# How a Three-Helix Binder Meets MraZ

Our target is MraZ from an Acidobacteriaceae bacterium, a DNA-binding transcriptional regulator. Its partner here is a designed minibinder of 78 residues. Keep one caution in mind throughout: the structures and the binding outcomes alike come from computation, and none has been measured.

MraZ, the target: MFRGNHPTRVDEKGRLKLPADFKRRIDEQYGSQFFITSKDGKVAEIYPLQEWEKVEQKLAQIPNMNPAKKKFLDRVNYYGQMVEMDAQGRVLLPQILRESAQVTGDVVVFGMQSYLEVANHEAFKQNMELNPMTAEDEQALAEFGL

The starting binder: SLLVRLARKELAKMISKSAIRELGREVEKDYREDMAELAQLLRRAKSRRDRREVLRIARLVREDHEIMMALIRAALAA

In silico complex, binder last:
Amino acid sequence: MFRGNHPTRVDEKGRLKLPADFKRRIDEQYGSQFFITSKDGKVAEIYPLQEWEKVEQKLAQIPNMNPAKKKFLDRVNYYGQMVEMDAQGRVLLPQILRESAQVTGDVVVFGMQSYLEVANHEAFKQNMELNPMTAEDEQALAEFGL
Amino acid sequence: SLLVRLARKELAKMISKSAIRELGREVEKDYREDMAELAQLLRRAKSRRDRREVLRIARLVREDHEIMMALIRAALAA
């Protein structure tokens, strides 16, 4: 449903106001509870609690001996915090993510179907410049009619 | 509703009418920003379905704003 990006700002208190169209979906399909985390500390990932619970259900199916499970859990628990949205649709980004992912000041917010991704605006622009679309990428997408 | 529950929780923590008035100013600023964002989405909408969805969201944002301001006014009047 949602297209494009939502350039915005994280305020001096570390709060992010959720885009109005995404907040409407949250009000209709979810609630005020979120798990905000990161897989790599380079972006913030804002999950409605119900969507994070689906991730946890899938994780429970992975054998505990699988070293990837521990790596994943270490990172998402290190960065992750339960957060409740306020009446104006703001969430407080965990301090560890504001530091690690530089999700302070100017940021961009992307809809990732089941969660929001938040990235430092300048860092995101630089990443796109360093990782341009290649002919290989275009060919791979063409295999799916793009 | 979720809005009313969250708003009452937030207002219950406020011990002064000065803090409630500051919340009201923040709410008005947020509303203006939401409506500006939705206006931009409307200008960029490519289909009638997308236009209708943006207008639906805008109506609901306005309705929520009216509820929030009513709760703030009631708290200031008490």

How does the starting design sit? It is a bundle of three helices, and all three reach the target. Helix 1 lays the binder's Leu2 and Leu6 against the target's Ser32, with Gly31 and Ala87 close by, while the binder's Lys9 pairs with the target's Glu84. Helix 2 is the acidic face. The binder's Glu26, Asp30 and Asp34 form salt bridges with a basic patch on the target made of Arg15, Lys17 and Arg90, and the binder's Glu37 hydrogen-bonds to the target's His6 and to the backbone of its Ala20. Helix 3 covers the target's Arg24, using the binder's Ile57, Leu60 and Asp64.

So there are greasy contacts at the edges and many charges in between. Which of them can change? We try mutations on the parent sequence, meaning the best design so far, and ask each time what the model expects.

## 1. V27R with I57M

Suppose I'm tempted to drop the variant carrying V27R and I57M from the panel. Would that mean missing a better binder? In the parent sequence, the binder's Val27 on helix 2 rests on the target's Gln88, and its Ile57 on helix 3 rests on the target's Asp21 and Arg24.

No, we can drop it: predicted binding falls by a large margin, and the parent sequence stays. The model offers no dependable placement for the variant, so there are no new contacts to read. One possible reason is that V27R puts a long, charged side chain where a small, nonpolar one sat. The two mutations arrive together, so we can't divide the blame.

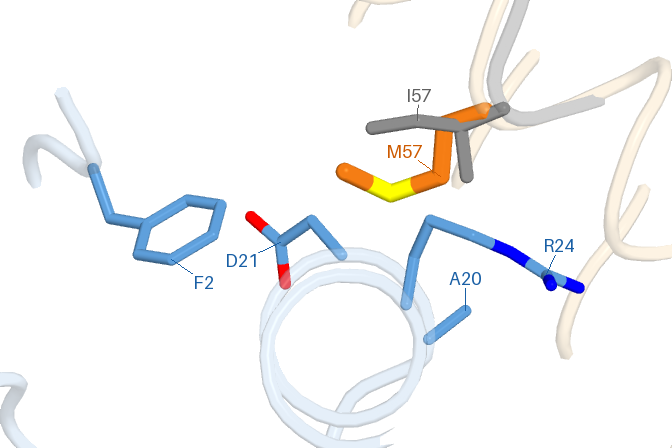
Binder mutation I57M beside target residues Phe2, Ala20, Asp21 and Arg24, with the old side chain gray, the new one orange and the target's residues blue, the variant laid onto the earlier design's pose. In every panel, a dashed line is a polar contact in that particular model; some don't hold up in repeat predictions, and the text doesn't count them.

## 2. E26K with I57R

In what direction, if any, would E26K and I57R together move binding to the target? The binder's Glu26 forms salt bridges with the target's Arg15 and Arg90 and hydrogen-bonds to its Gln88. Ile57 is again the residue over the target's Asp21 and Arg24.

Downward, and far, in the prediction. The parent sequence is kept. No trustworthy interface comes back, but the charges suggest a reason: lysine would face two arginines, and the new arginine would come near a third, so like charges probably repel at both sites.

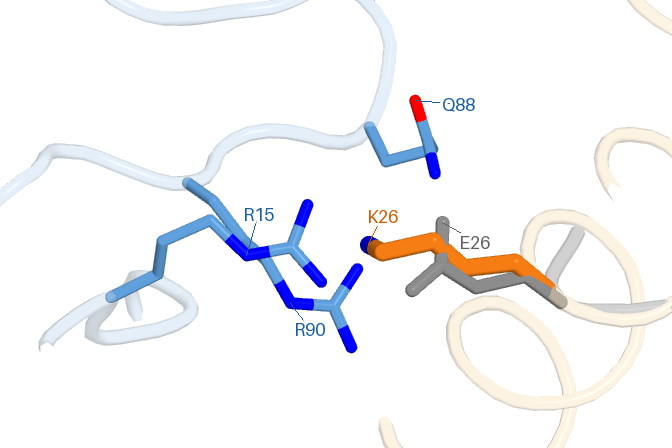
Binder mutation E26K beside target residues Arg15, Gln88 and Arg90, the variant laid onto the earlier design's pose.

## 3. L2R with D50G

Now take L2R, near the start of helix 1, with D50G on helix 3. The binder's Leu2 lies on the target's Gly31 and Ser32, and its Asp50 forms a salt bridge with the target's Arg3. How does this variant compare with the parent sequence in its affinity for the target?

It falls well short, by prediction, and the parent sequence stands. The model can't settle the variant on the target. The likely cost is a greasy contact at one end and a charge pair at the other, though this test doesn't tell us which matters more.

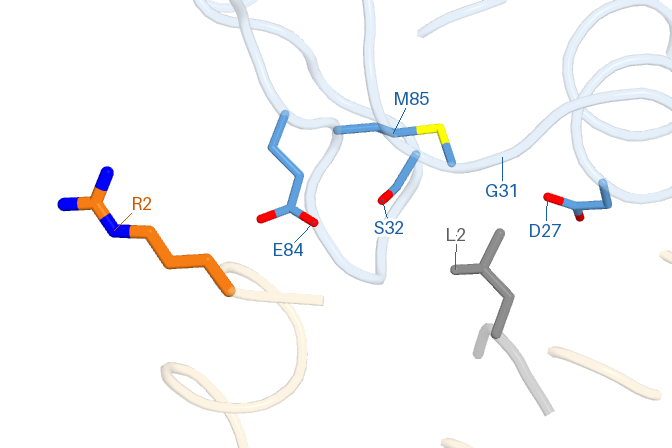
Binder mutation L2R beside target residues Asp27, Gly31, Ser32, Glu84 and Met85, the variant laid onto the earlier design's pose.

## 4. D30E with R56Y

After D30E and R56Y, how well does this binder bind? The binder's Asp30 touches the target's Lys17 and forms a salt bridge with its Arg90. On helix 3, the binder's Arg56 pairs with the target's Glu28.

Probably much less well than before, so nothing is carried forward. No reliable contacts emerge for either new residue. D30E keeps the negative charge and only lengthens the side chain, whereas R56Y removes the charge that pairs with the target's Glu28. That loss may contribute, but the pair isn't separated here.

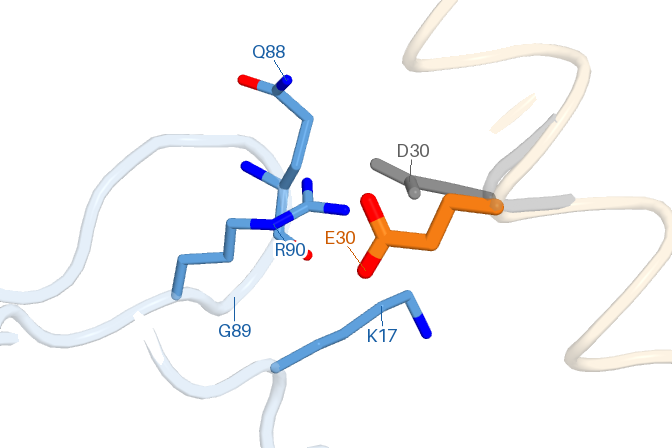
Binder mutation D30E beside target residues Lys17, Gln88, Gly89 and Arg90, the variant laid onto the earlier design's pose.

## 5. L2T with E37F

Do L2T and E37F hurt or help the binder's binding to the target? We know Leu2 from its place over the target's Gly31 and Ser32. The binder's Glu37 hydrogen-bonds to the target's His6 and to the backbone of its Ala20, and it rests on Pro19. It also sits near the target's Asp21, a like charge.

They hurt, and the predicted loss is large. The parent sequence remains. With no believable pose, we can only infer: threonine is smaller and more polar than leucine, and phenylalanine can't replace the hydrogen bonds made by the glutamate side chain.

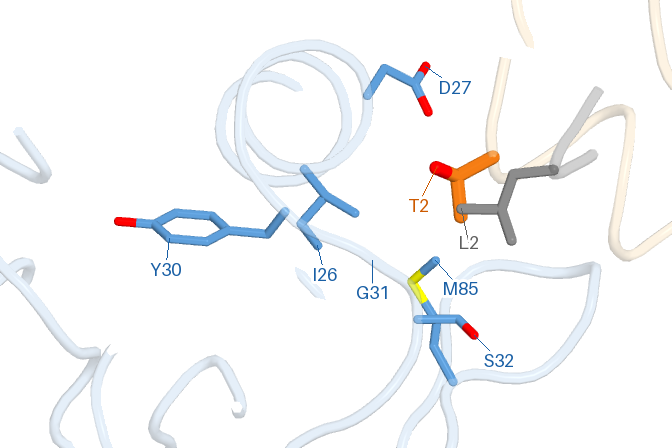
Binder mutation L2T beside target residues Ile26, Asp27, Tyr30, Gly31, Ser32 and Met85.

## 6. L3F with L23W

Would we miss a better binder by leaving out L3F and L23W? The binder's Leu3, on helix 1, makes only marginal contact with the target's Ala87. Its Leu23, on helix 2, lies against the target's Gln88.

Yes, keep this variant: it is predicted to bind better, and both mutations enter the parent sequence. Phe3 now reaches the target's Lys23, Asp27 and Met85. Trp23 stays on Gln88 and adds a hydrogen bond to it. Elsewhere, the binder's Glu33 gains a salt bridge with the target's Lys17, while Glu37 loses its hydrogen bond to His6. The larger aromatic side chains probably cover more of the target, but the gain belongs to the pair.

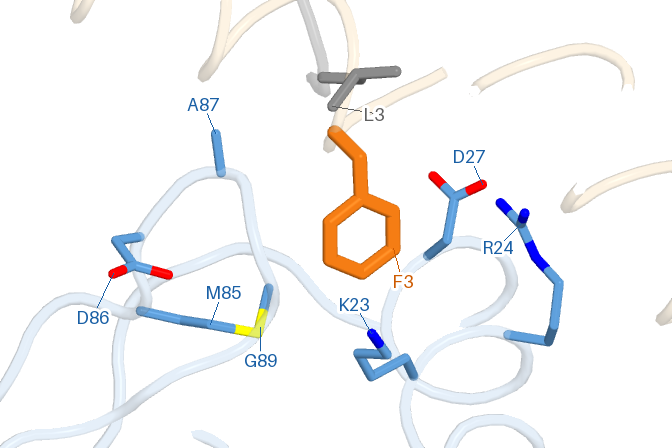
Binder mutation L3F beside target residues Lys23, Arg24, Asp27, Met85, Asp86, Ala87 and Gly89.

## 7. A7F with E10Y

If larger side chains can fit on helix 1, in what direction would A7F and E10Y move binding? The binder's Ala7 only grazes the target's Ala87. Its Glu10 rests on that same alanine and hydrogen-bonds to its backbone, despite lying close to the like-charged Asp86 of the target.

Sharply downward, the model expects, and the parent sequence is unchanged. No stable arrangement is found. Both new side chains are bulky aromatics, one of them replacing a tiny alanine, so crowding is a fair guess. It is only a guess, because the contacts don't show it.

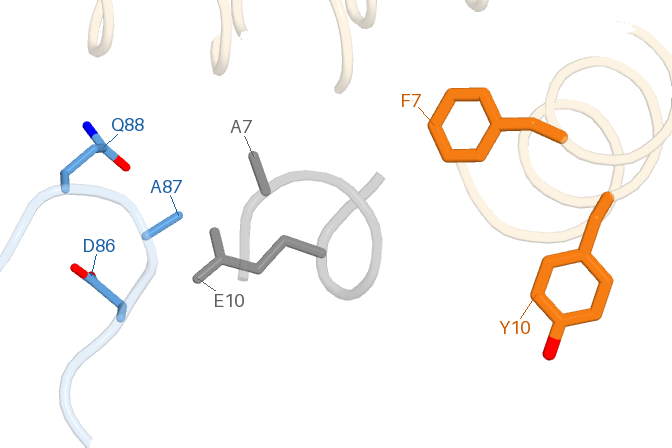
Binder mutations A7F and E10Y beside target residues Asp86, Ala87 and Gln88, the variant laid onto the earlier design's pose.

## 8. K9R with D30L

How does a variant with K9R and D30L compare with the parent sequence in affinity for the target? The binder's Lys9 forms a salt bridge with the target's Glu84. Its Asp30 has a salt bridge with Arg90, a hydrogen bond to Gln88, and contact with Lys17 through both side chain and backbone.

It is predicted to outperform the parent sequence, and both mutations are carried forward. Arg9 keeps the salt bridge with Glu84. Leu30 gives up the charge pair yet still touches the target's Lys17, Gln88 and Arg90. Perhaps leucine suits the nonpolar stretches of those long side chains. Nearby, the binder's Glu37 picks up a salt bridge with Lys17 as Glu33 loses its own. We can't say which mutation earns the improvement.

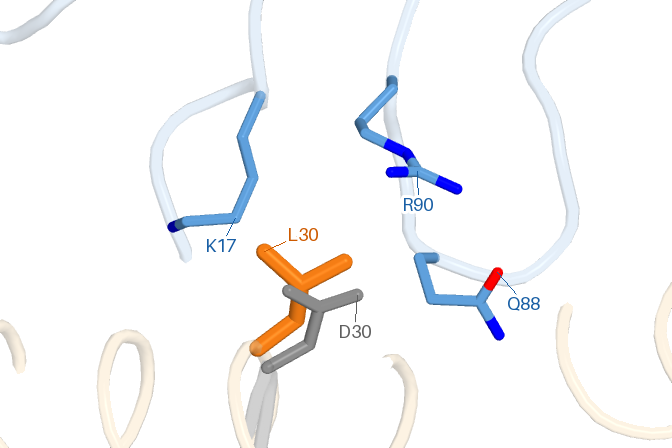
Binder mutation D30L beside target residues Lys17, Gln88 and Arg90.

## 9. L2H with D34Q

After L2H and D34Q, how well does the binder bind? The binder's Leu2 lies on the target's Gly31 and Ser32, and its backbone hydrogen-bonds to Asp27. Its Asp34 forms salt bridges with the target's Lys17 and Lys23 and rests on Ala20.

Probably far less well, so the parent sequence is retained. The model yields no convincing pose. Glutamine is polar but uncharged, so it can't form salt bridges with the two lysines, and histidine is more polar than leucine. Either change could matter.

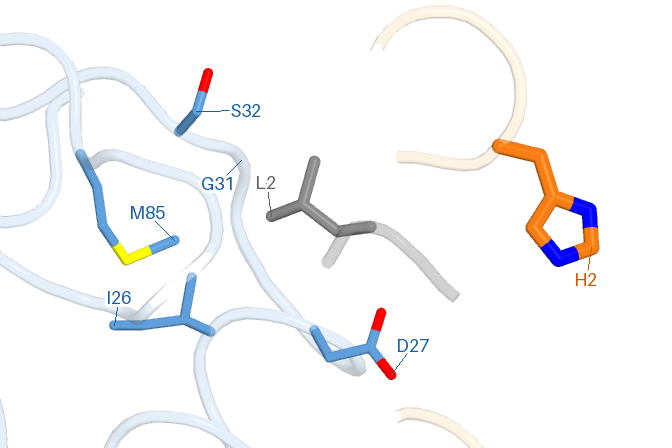
Binder mutation L2H beside target residues Ile26, Asp27, Gly31, Ser32 and Met85, the variant laid onto the earlier design's pose.

## 10. E26Y with E33K

Would E26Y and E33K hurt or help? The binder's Glu26 holds salt bridges with the target's Arg15 and Arg90, and its Glu33 rests against the target's Lys17.

They hurt, with a large predicted drop, and the parent sequence holds its place. We have no sound new contacts to examine. The chemistry offers an inference: tyrosine has no negative charge for the two arginines, and a lysine at 33 would bring a like charge toward the target's Lys17.

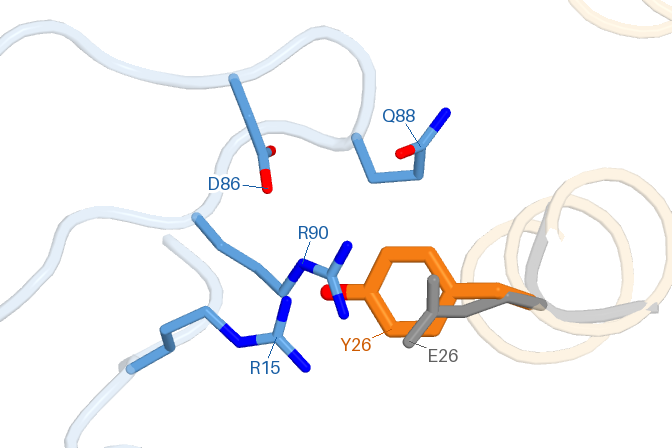
Binder mutation E26Y beside target residues Arg15, Asp86, Gln88 and Arg90, the variant laid onto the earlier design's pose.

## 11. L2Q with E10L

Could we leave L2Q and E10L off the panel without missing a better binder? Leu2 makes the same contacts we have just met: the target's Gly31 and Ser32, plus a backbone hydrogen bond to Asp27. The binder's Glu10 now makes only light contact with the target's Asp86, Ala87 and Gln88.

We could, since binding is predicted to decline greatly. The parent sequence stays as it is. The interface can't be modelled with any assurance. Glutamine's polarity probably suits position 2 poorly, but E10L comes along with it, and its share is unknown.

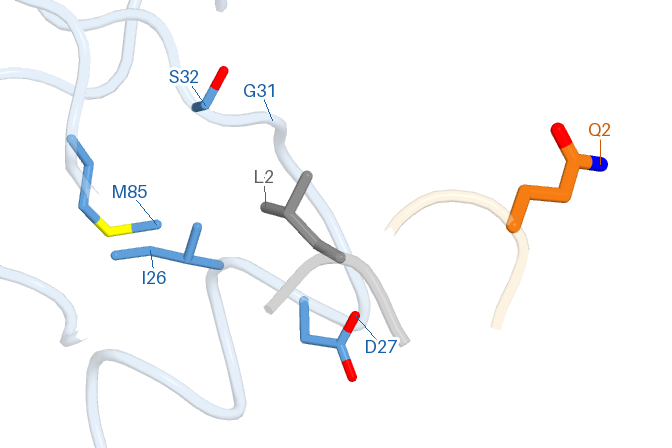
Binder mutation L2Q beside target residues Ile26, Asp27, Gly31, Ser32 and Met85, the variant laid onto the earlier design's pose.

## 12. V27A with V61D

Which way, if any, would V27A and V61D move binding? The binder's Val27 rests on the target's Gln88. Its Val61, on helix 3, only brushes the target's Arg24.

Upward, according to the prediction, and the parent sequence takes on both mutations. Ala27 now makes only faint contact with Gln88, while Asp61 forms a salt bridge with Arg24. An acid facing an arginine is a natural match, so V61D is the more readable half of the pair. Still, the two were not tested apart.

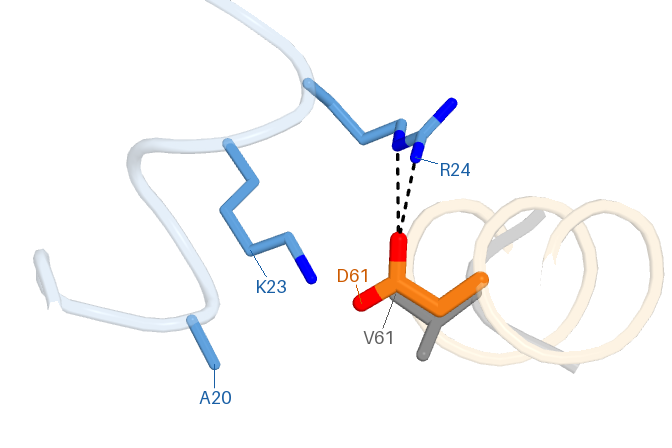
Binder mutation V61D beside target residues Ala20, Lys23 and Arg24.

## 13. L30S with R49A

How does the variant with L30S and R49A compare with the parent sequence in predicted affinity? The binder's Leu30 lies across the target's Lys17, Gln88 and Arg90. Its Arg49 has no lasting contact with the target.

It matches closely, so the parent sequence is kept. Ser30 hydrogen-bonds to Lys17 and still touches Gln88, but it no longer reaches Arg90, and the binder's Glu37 loses its salt bridge with Lys17. Ala49 touches nothing steadily, as before. Perhaps the new polar contact offsets some of what the smaller side chain gives up.

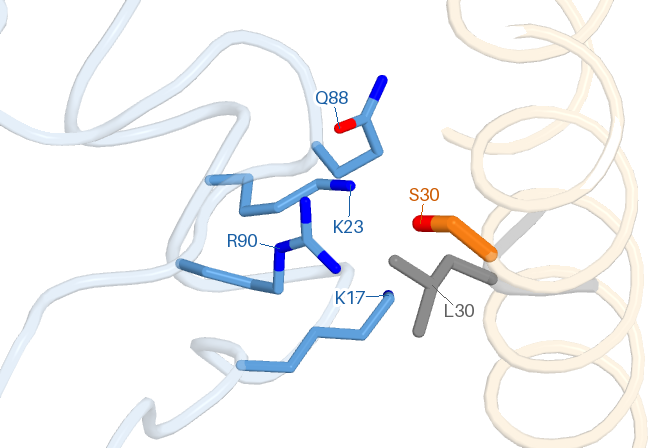
Binder mutation L30S beside target residues Lys17, Lys23, Gln88 and Arg90.

## 14. L2I with L42Y

After L2I and L42Y, how well does the binder bind? The binder's Leu2 touches the target's Asp27, Gly31 and Ser32 and keeps its backbone hydrogen bond to Asp27. Its Leu42 has no steady contact with the target.

Probably about as well as before, and the parent sequence is not replaced. Ile2 repeats every one of Leu2's contacts, and Tyr42 still has none. Isoleucine is as greasy as leucine and about the same size, which may be why so little changes.

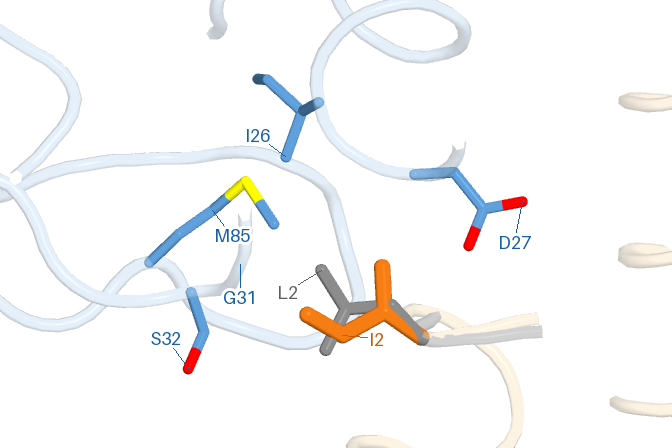
Binder mutation L2I beside target residues Ile26, Asp27, Gly31, Ser32 and Met85.

## 15. E37R with L41F

Say we reverse a charge with E37R and enlarge a neighbor with L41F. Does that hurt or help? The binder's Glu37 now has a salt bridge with the target's Lys17 as well as hydrogen bonds to His6 and to the backbone of Ala20. Its Leu41 rests on the target's Asp21.

It hurts, by a large predicted margin, and the parent sequence is untouched. The variant has no well-defined seat on the target. Arginine would set a positive charge near Lys17 where a negative one had been, a plausible source of trouble. The effect of L41F is hidden behind it.

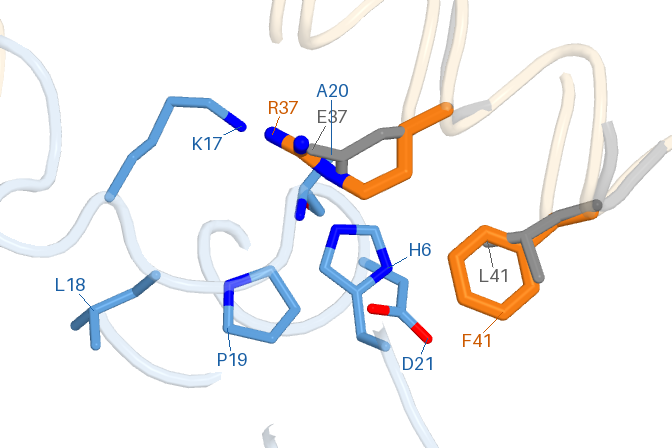
Binder mutations E37R and L41F beside target residues His6, Lys17, Leu18, Pro19, Ala20 and Asp21, the variant laid onto the earlier design's pose.

## 16. L6F with D34A

If I strike L6F and D34A from the panel, do I lose a better binder? The binder's Leu6 sits among the target's Ser32, Met85 and Ala87. Its Asp34 pairs with the target's Lys17 and Lys23 and also touches Ala20.

No, because predicted binding drops steeply. The parent sequence goes on unchanged. The new contacts are too uncertain to describe. Alanine removes the charge that meets two lysines, which is a likely cost; whether phenylalanine fits at position 6 can't be judged from this pair.

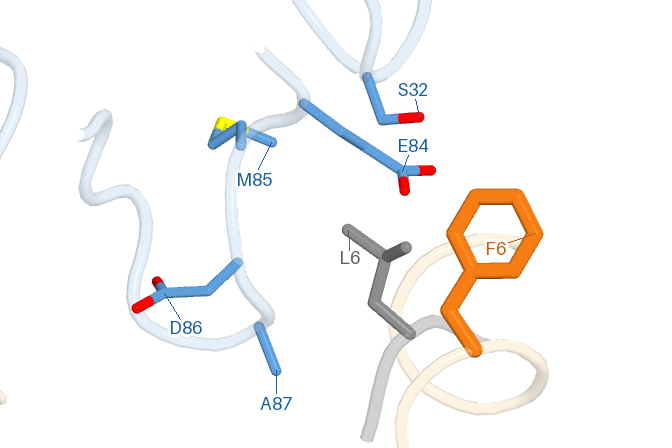
Binder mutation L6F beside target residues Ser32, Glu84, Met85, Asp86 and Ala87, the variant laid onto the earlier design's pose.

## 17. E37V with L38N

In what direction do E37V and L38N move binding? Glu37 brings its salt bridge with the target's Lys17 and its hydrogen bonds to His6 and the backbone of Ala20. Next to it, the binder's Leu38 also rests on Ala20.

Strongly downward, in the model's view, leaving the parent sequence in place. Once more there is no pose to rely on. The pair swaps a charged residue for a greasy one and a greasy residue for a polar one, so both sites probably lose the character that suited them.

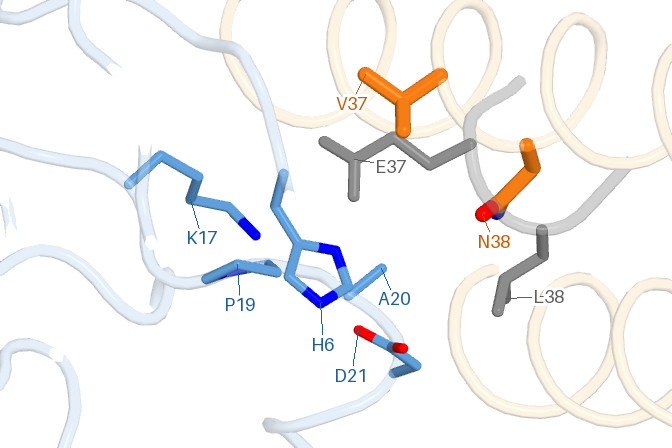
Binder mutations E37V and L38N beside target residues His6, Lys17, Pro19, Ala20 and Asp21.

## 18. E26W with L41E

How would E26W and L41E compare with the parent sequence? The binder's Glu26 pairs with the target's Arg15 and Arg90, and its Leu41 lies on the target's Asp21.

The variant is expected to fall far short, and the parent sequence remains. Its contacts can't be assigned. Tryptophan brings size but no negative charge for the arginines, and a glutamate at 41 would approach the target's Asp21 with a like charge. Both are reasonable suspects.

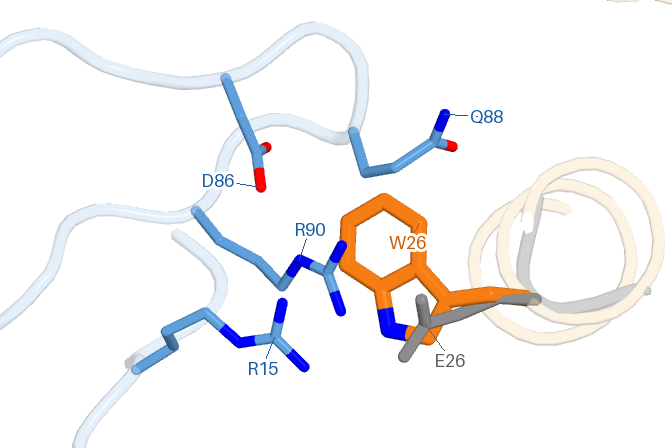
Binder mutation E26W beside target residues Arg15, Asp86, Gln88 and Arg90, the variant laid onto the earlier design's pose.

## 19. L6S with L60M

After L6S and L60M, how well does the binder bind? The binder's Leu6 touches the target's Ser32, Met85 and Ala87, and its Leu60 rests on the target's Arg24.

Probably less well than before, a plain loss, and the parent sequence is kept. This time the interface is readable. Ser6 keeps only Ala87, while Met60 still rests on Arg24. The binder's Arg9 also loses its salt bridge with Glu84. Serine's small, polar side chain likely covers too little here, although L60M can't be fully excused.

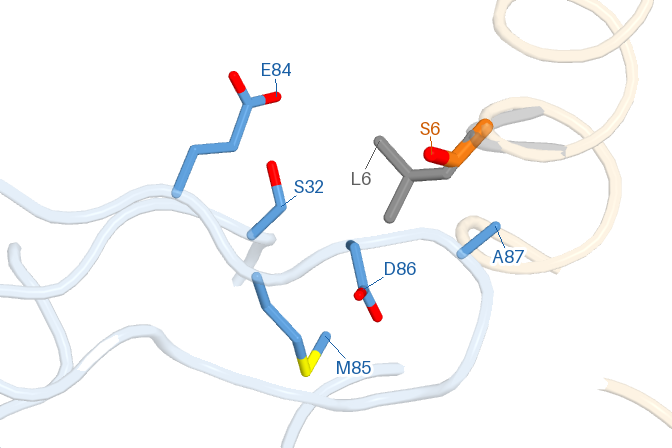
Binder mutation L6S beside target residues Ser32, Glu84, Met85, Asp86 and Ala87.

## What does this target want?

The best design overall is the parent sequence that came out of V27A with V61D. It differs from the start by L3F, K9R, L23W, V27A, D30L and V61D, and it is predicted to bind far better than the starting design.

The final binder: SLFVRLARRELAKMISKSAIREWGREAEKLYREDMAELAQLLRRAKSRRDRREVLRIARLDREDHEIMMALIRAALAA

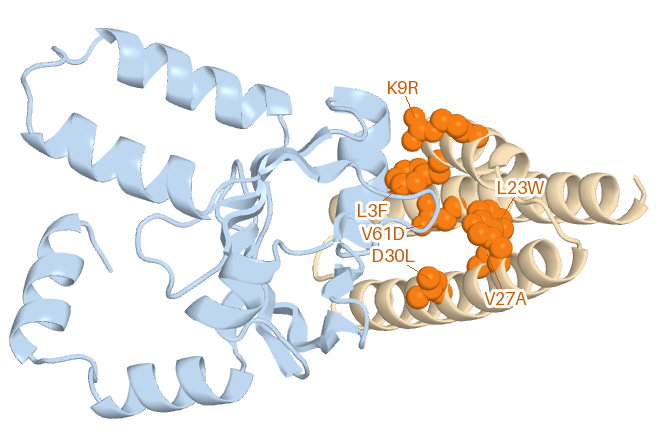
The whole final complex, with the target in pale blue, the binder in pale orange, and the side chains that differ from the start shown as orange spheres.

What do the predictions favor? On helix 1, a greasy residue at binder position 2: isoleucine holds level with leucine, while arginine, threonine, histidine and glutamine all appear in variants that fall far behind. Position 6 also seems to favor leucine, and position 3 accepts phenylalanine in a winning pair. A positive charge at position 9 answers the target's Glu84.

On helix 2, keep acids at 26, 34 and 37, facing the target's Arg15, Lys17, Lys23 and Arg90. Every replacement tried there accompanies a large predicted loss. Position 30 is more forgiving: leucine does well and serine holds level, so not every residue near the basic patch needs a charge. Leucines at 38 and 41 cover the target's Ala20 and Asp21.

On helix 3, the target's Arg24 favors acids at 61 and 64, with greasy residues at 57 and 60 beside it.

What should we avoid? Chiefly, positive side chains facing the target's arginines and lysines, and polar ones at positions 2 and 6. Hold these lessons with some doubt, since every mutation here was tested alongside another, and single changes would be needed to settle which one matters.